Binder design against a Mycobacteriaceae HEAT repeat protein

The target was a HEAT repeat domain-containing protein from Mycobacteriaceae.

Target sequence: MEDLAAVGVRCYTIGHFKATTAPSAIPVFVDWLTHLEARIPGEETHHRNIIRIGLIWNLHDRAAQGKQHVVDLMLAQIRHQPPLTRGAQDSALSTLSFVATARHFDQIVELLAEPIDMAGRSWLVSYLGKVKTDEARDLAVSYLDSPYTAFALKALIQMKAAGVRDLVAPYVGSEHAEIRKYARRAMERLA

Starting minibinder: MKDIKKLSKKEKIKLIIKNSKTLDTENGKITYEEVLSEHKKLEKLKKAFKKSNGEDFDKLTEEF

A model of the two together, with the target as the first chain:
């Protein structure tokens, strides 16, 4: 608590208020989340869960992008035993997708190969858009015929995927507005 | 049981592509609409956090 005040975070609890965007706050949030169970011992109560989720969202910040120790910390939350709440897992997946860069692709691929939360997988599909390789393209294509279609289309657009227009074309007439929107955008923008 | 850590990146990618449809099995099936709904729930949680709405933040964490 005192360390958070020193870096301009206004909160009644760590998880209650959005952190400032100040880069100096990132190490404090990393320290608190890393040692959360030592500082608030016992079981994952509703109280500790709320603090955890708030710390995770404070790390959902441009100042944390590319930082390996933040990526590793989010992976630790996702892989935590006993399992954290779905809210904590999904928050960590969203934050991981936001802070990871293309250089973290191998770690994201390892996670995609694991049995993770089915809804939260959408964040990892979205991440693929940051990676401009044939491997990332093939992964995104594999999610076109799945519950993650819109996220796969967005990723293909973001990565500027080559050679996928024939695979995208069937989705232009989709009954789902978001799928139809991104399929049309993909046909306009991709070679 | 597979030891995923021992797989090469190429093998992991093949496994992911093979399994992309098994996440939709009857016992673990999730639809496009359910994925979108859960994604929107998390966006609401994020918005409550960013607006410092502690009551909504608390309530929304229970919906997961």
């Amino acid at each position: 608590m005192e360390d958070l005040a020193a870096v301009g975070v206004r909160c009644y609890t760590i998880g209650h208020f959005k952190a400032t965007t100040a880069p100096s706050a990132i190490p404090v949030f990393v320290d608190w989340l890393t040692h959360l169970e030592a500082r608030i011992p016992g079981e994952e109560t509703h109280h500790r869960n709320i603090i955890r989720i708030g710390l995770i969202w404070n790390l959902h910040d441009r100042a944390a992008q590319g930082k390996q120790h933040v990526v590793d910390l989010m992976l630790a939350q996702i892989r935590h035993q006993p399992p954290l709440t779905r809210g904590a897992q999904d928050s960590a997946l969203s934050t991981l997708s936001f802070v990871a860069t293309a250089r973290h692709f191998d770690q994201i691929v390892e996670l995609l190969a694991e049995p993770i939360d089915m809804a939260g997988r959408s964040w990892l599909v979205s991440y693929l858009g940051k990676v401009k390789t044939d491997e990332a393209r093939d992964l995104a294509v594999s999610y076109l015929d799945s519950p993650y279609t819109a996220f796969a289309l967005k990723a293909l657009i973001q990565m500027k995927a080559a050679g996928v227009r024939d695979l995208v074309a069937p989705y232009v007439g989709s009954e789902h507005a978001e799928i139809r929107k991104y399929a049309r955008r993909a046909m306009e923008r991709l070679a | 049981m597979k030891d995923i850590k021992k797989l090469s990146k190429k093998e992991k990618i093949k496994l992911i592509i093979k399994n992309s449809k098994t996440l939709d099995t009857e016992n673990g099936k999730i639809t496009y609409e359910e994925v979108l709904s859960e994604h929107k729930k998390l966006e609401k949680l994020k918005k409550a956090f960013k607006k410092s709405n502690g009551e909504d933040f608390d309530k929304l964490t229970e919906e997961f």

All structures and binding effects here were predicted by computation, not measured.

The first candidate made the binder swaps I4L and E62N. Loop residue I4 lay against target A113 and E114, and E62 in helix 3 against target H46. With both in place, the target was predicted to be engaged about as well as by the starting design, which remained the current lead. L4 kept the same partners and N62 hydrogen-bonded to H46, so both probably filled the old roles.

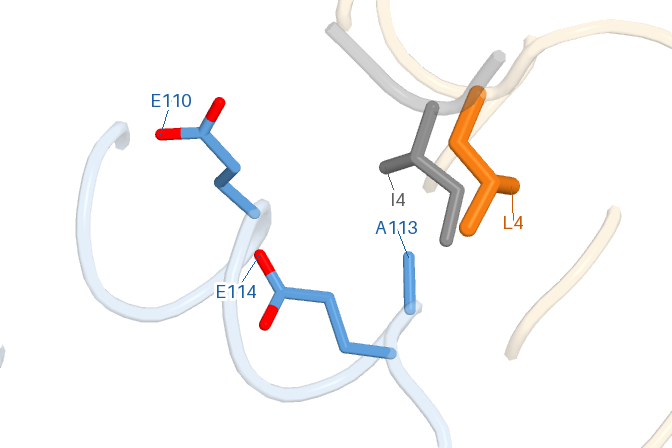
I4L beside target E110, A113 and E114, with the old side chain gray, the new one orange and target residues blue. Throughout, dashed lines are the polar contacts of just the one model drawn; a bond that most other predictions lack is treated as absent in the text.

F57L changed a helix 3 residue that rested on target I50 and I53. In predicted binding, the advantage went to the current lead. L57 found no steady contact, and binder D58 and T61 lost their packing on the same isoleucines. The larger ring probably seated helix 3 on this hydrophobic patch.

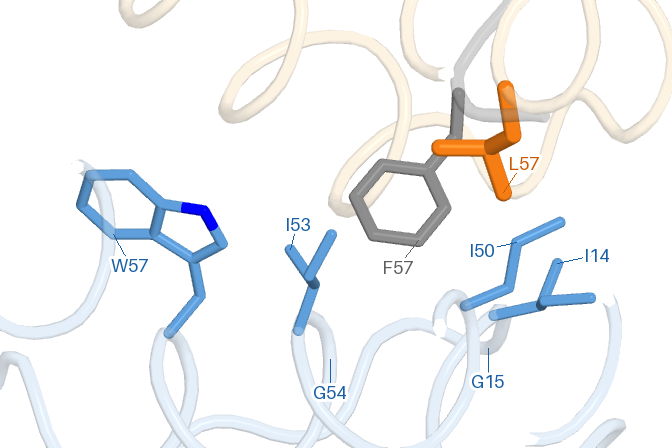
F57L near target I50, I53, G54 and W57.

F64Q replaced the binder's last residue, which lay over target R86 and G87. Once it was introduced, the binder was predicted to be weaker than the current lead. Q64 touched G87 and hydrogen-bonded to its backbone but left R86, suggesting that a polar bond could not replace a ring lying along the arginine.

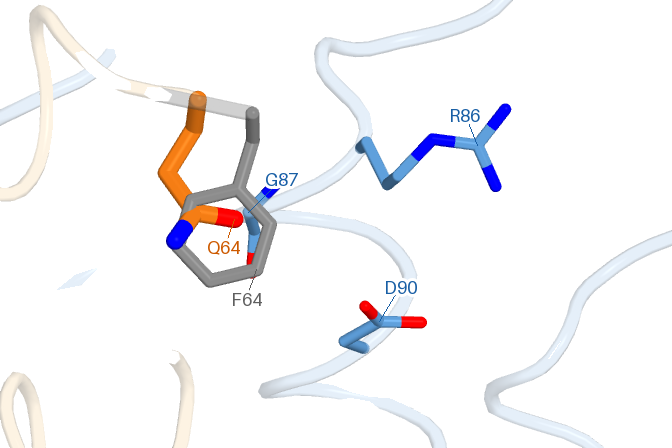
F64Q beside target R86, G87 and D90.

D24M and F64N came together. Loop residue D24 had only grazed target M118, while F64 covered target R86 and G87. Set against the current lead, the candidate's computed binding was inferior. M24 reached target S146 and P147, but N64 had no steady partner, and binder E38 lost its salt bridge to R86. Removing the ring was the likelier cause, although neither swap was isolated.

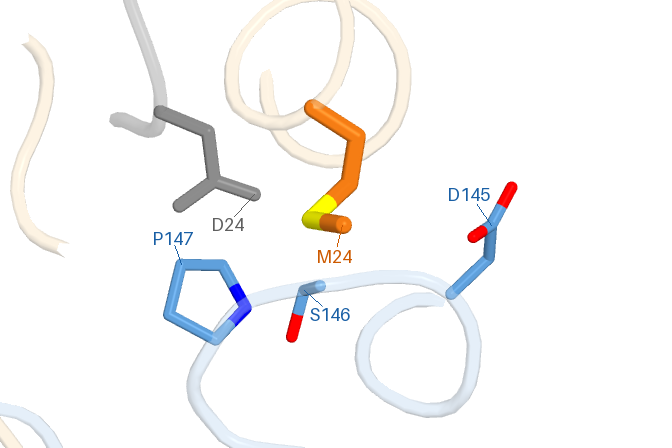
D24M near target D145, S146 and P147, with the old binder overlaid on the new pose.

K9E was paired with F49I. In helix 1, K9 touched target F105 and formed salt bridges with D106 and E135. In helix 2, F49 nestled among target K18, G54, W57 and N58. With these swaps, the modelled association seemed to deteriorate sharply from that of the current lead. E9 put a negative charge near D106, and I49 kept only W57. Repulsion and lost packing could both have contributed.

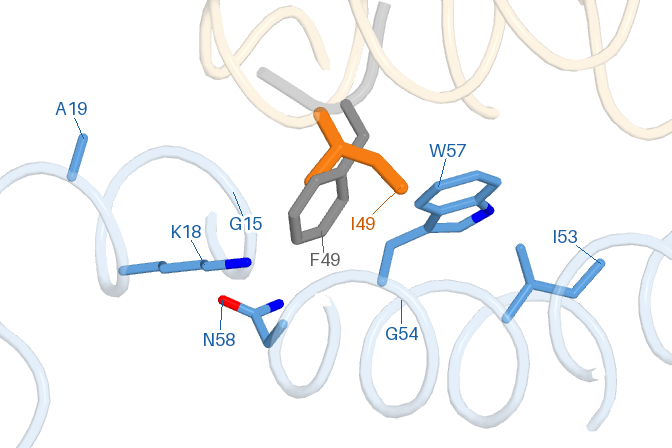
F49I among target K18, G54, W57 and N58.

Next came K5R and F64W. Loop residue K5 brushed target E110, and F64 sat on target R86 and G87. Had the pair been adopted, the target was expected to be held more weakly than by the current lead. R5 merely skimmed target E110 and E114, while W64 kept G87 but lost R86. Aromatic character alone seemed insufficient at position 64, though K5R could not be cleared of blame.

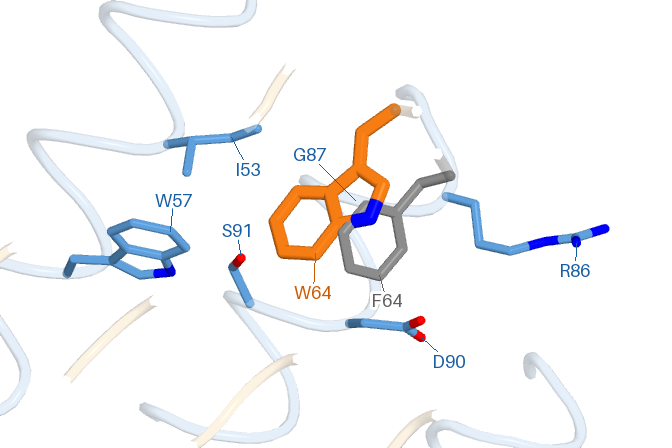
F64W near target W57, R86, G87 and D90.

F49Y and D58E altered the ring beside target W57 and a helix 3 aspartate that hydrogen-bonded to target H46 and touched I50. With both in place, predicted engagement roughly matched the current lead's, and neither was kept. Y49 traded target K18 for Y12, retained W57, and hydrogen-bonded to N58 and the G54 backbone. E58 kept I50 but lost the H46 bond. Preserving the ring probably preserved the fit.

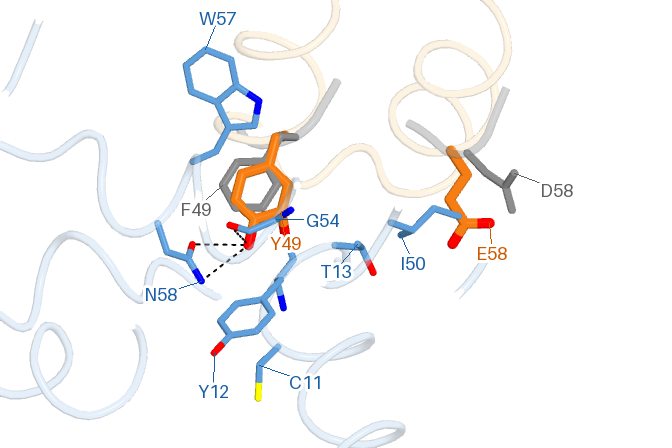
F49Y and D58E with target Y12, I50, G54, W57 and N58.

I17L changed a helix 1 residue that leaned on target S142. Against the current lead, computed binding was a tie. L17 shifted to target L139, apparently exchanging one modest contact for another.

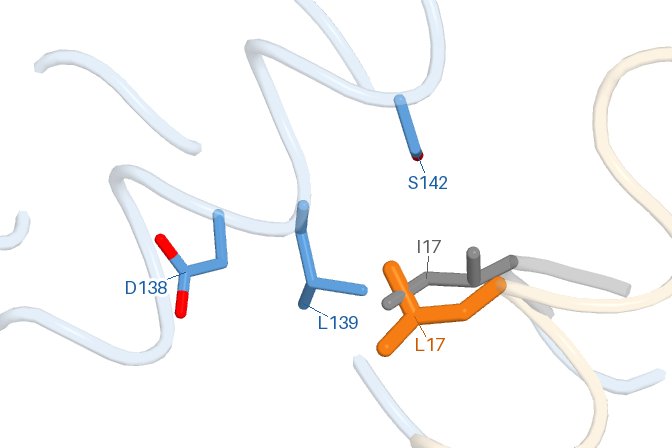
I17L beside target D138, L139 and S142.

I17M revisited that neighbor of target S142, together with E43Y in helix 2, where the glutamate scarcely reached target W123. Once both were introduced, the binder was modelled as neither tighter nor weaker than the current lead. M17 spread across target D138, L139 and S142, while Y43 made no lasting contact. Position 17 seemed tolerant of different hydrophobic shapes.

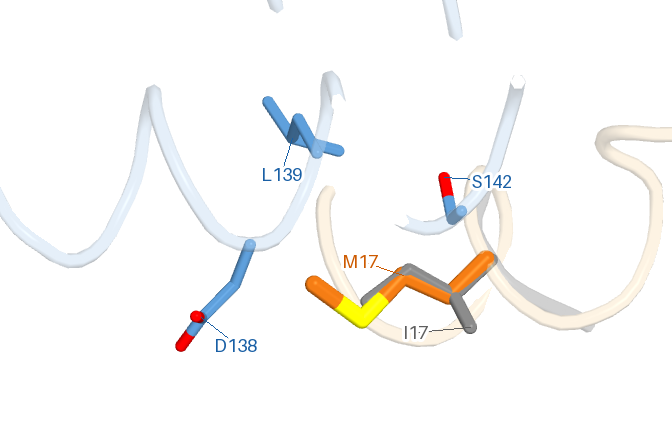
I17M beside target D138, L139 and S142.

Y32H was combined with F57L. Y32 in helix 2 lay against target P147, H176 and I179, and F57 against target I50 and I53. Compared with the current lead, predicted binding proved inferior. H32 lost P147, and L57 touched only target Y12. Binder E33 and L36 gained contacts, but helix 3 again lost its isoleucine packing, so F57L may have sufficed to explain the decline.

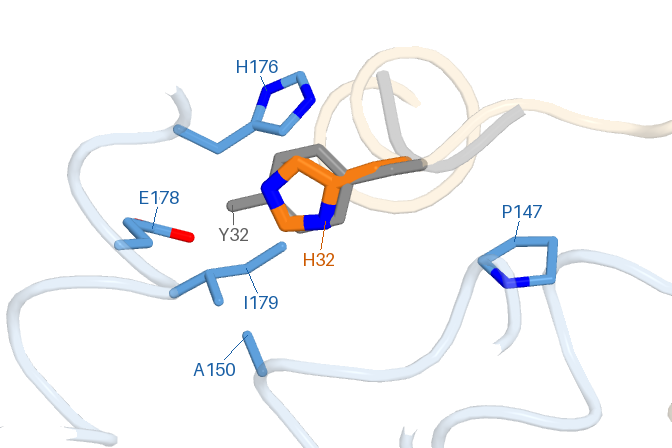
Y32H near target P147, H176 and I179.

S20N replaced a helix 1 serine that hydrogen-bonded to the backbone of target S142. With this swap, the modelled association seemed to improve, and the candidate became the current lead. N20 still hydrogen-bonded to S142 and also packed against it and target Y143. The longer amide probably filled the space better while remaining a polar partner.

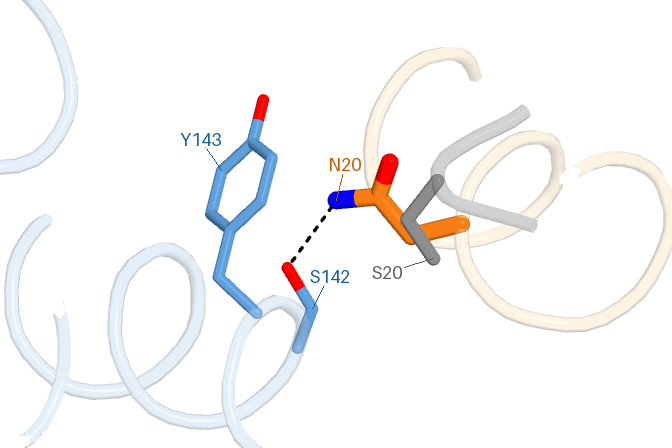
S20N beside target S142 and Y143.

K9R, built on the S20N design, replaced the lysine that touched target F105 and bridged D106 and E135. Had it been adopted, the predicted hold on the target would have been about as tight as the current lead's. R9 retained F105 and both salt bridges, suggesting that either positive side chain suited this acidic patch.

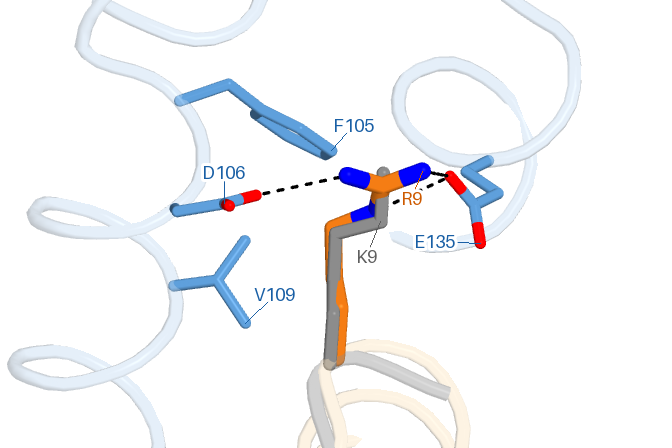
K9R among target F105, D106, V109 and E135.

I4V and Y32F followed. I4 now touched only target A113, and Y32 met target P147, H176 and I179. With both in place, the target was modelled as engaged about as well as by the current lead. V4 kept A113, and F32 added target A150 and E178 to the old partners. The tyrosine hydroxyl appeared dispensable, and the extra contacts brought no evident gain.

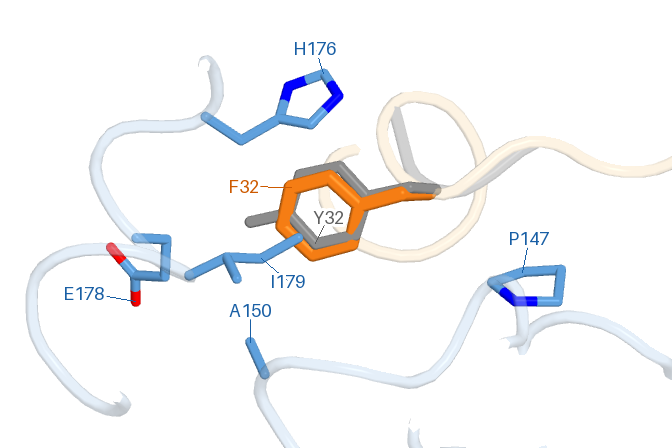
Y32F among target P147, A150, H176, E178 and I179.

D24G removed a loop side chain that had no steady partner in the current lead. In predicted binding, the two designs tied. G24 grazed target D145 and S146, and binder L23 gained target Y143 and Y148. The aspartate had probably contributed little.

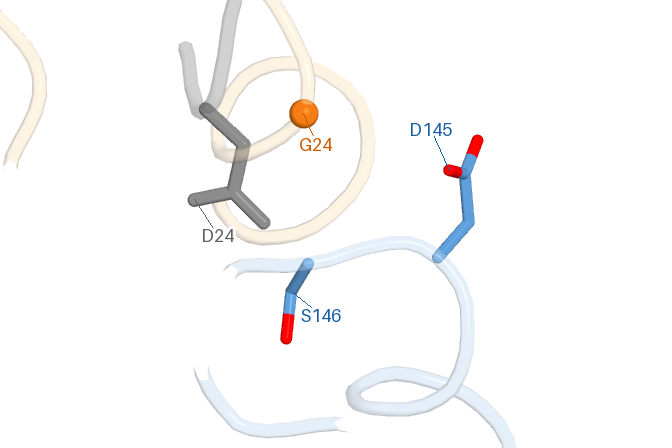
D24G near target D145 and S146, with the old binder overlaid on the new pose.

S52G came with D58E. Loop residue S52 brushed target T13 and I14, while D58 hydrogen-bonded to target H46 and touched I50. Once both were introduced, the binder was predicted to be tighter, and it became the current lead. G52 skimmed target G15 and H16, E58 kept only I50, and binder K50 gained a hydrogen bond to the backbone of target H60. Glycine may have let the loop settle differently, but neither swap was tested alone.

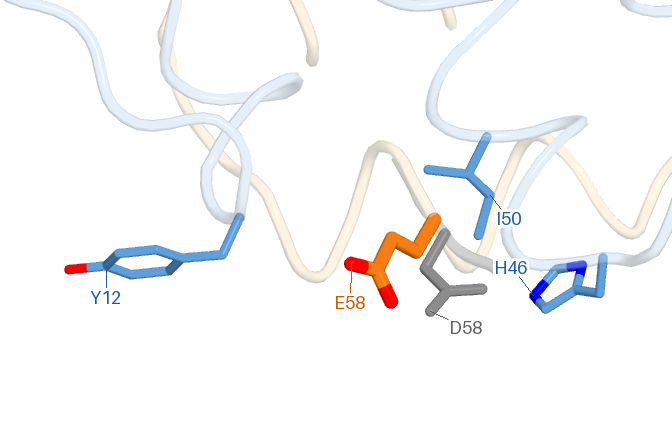
D58E near target Y12, H46 and I50.

K29N changed a loop lysine that rested on target D117. Set against the current lead, the candidate's computed binding was indistinguishable. N29 had no steady partner, suggesting that the old contact was worth little.

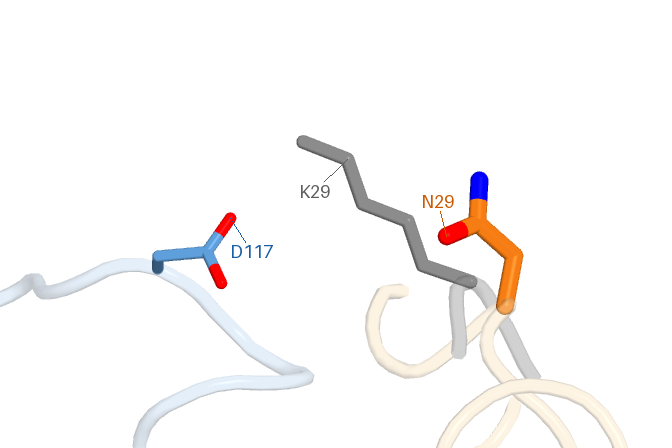
K29N near target D117.

K50Y was paired with G52Q. K50 in helix 2 hydrogen-bonded to the backbone of target H60, and G52 lightly touched target G15 and H16. With these swaps, the predicted association seemed to deteriorate relative to the current lead. Y50 kept the bond, Q52 grazed target A19, and binder F49 lost target F17, although binder E62 gained a hydrogen bond to target H46. Losing glycine's flexibility was a plausible cause, but the contacts did not settle it.

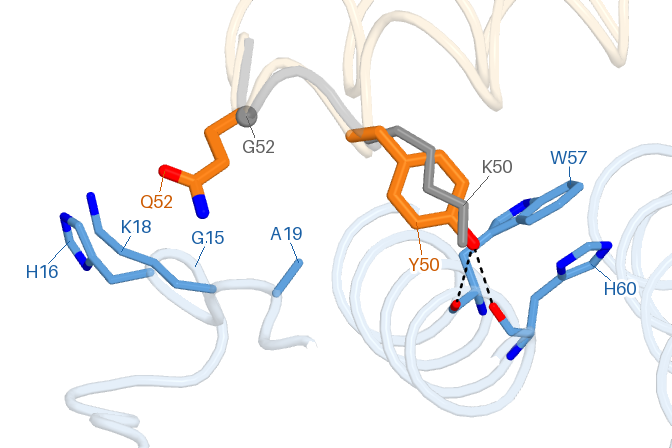
K50Y and G52Q near target G15, H16, A19 and H60.

The best design overall carried S20N, S52G and D58E. It was predicted to bind better than the starting design, with a confidently modelled interface.

Final sequence: MKDIKKLSKKEKIKLIIKNNKTLDTENGKITYEEVLSEHKKLEKLKKAFKKGNGEDFEKLTEEF

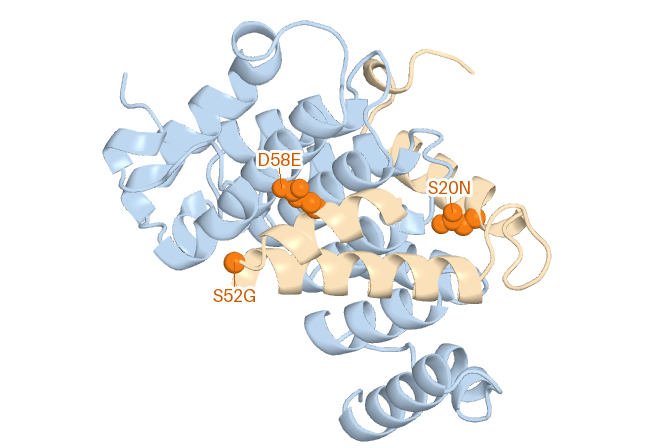
The final complex, with the target pale blue, the binder pale orange and side chains that differ from the start as orange spheres.

For this target, the predictions favored phenylalanine at binder position 57, against target I50 and I53, and at 64, over target R86 and G87. They also favored asparagine at 20, beside target S142 and Y143, and glycine at 52 together with glutamate at 58. Less directly, they supported phenylalanine or tyrosine at 49, against target W57, and lysine or arginine at 9, facing target D106 and E135. Binder positions 4 and 17 accepted other hydrophobic residues, 32 accepted phenylalanine, and 24 and 29 tolerated smaller residues. The predictions argued against leucine at 57, an amide or tryptophan at 64, tyrosine at 50 with glutamine at 52, and above all a negative charge at 9 combined with loss of the ring at 49.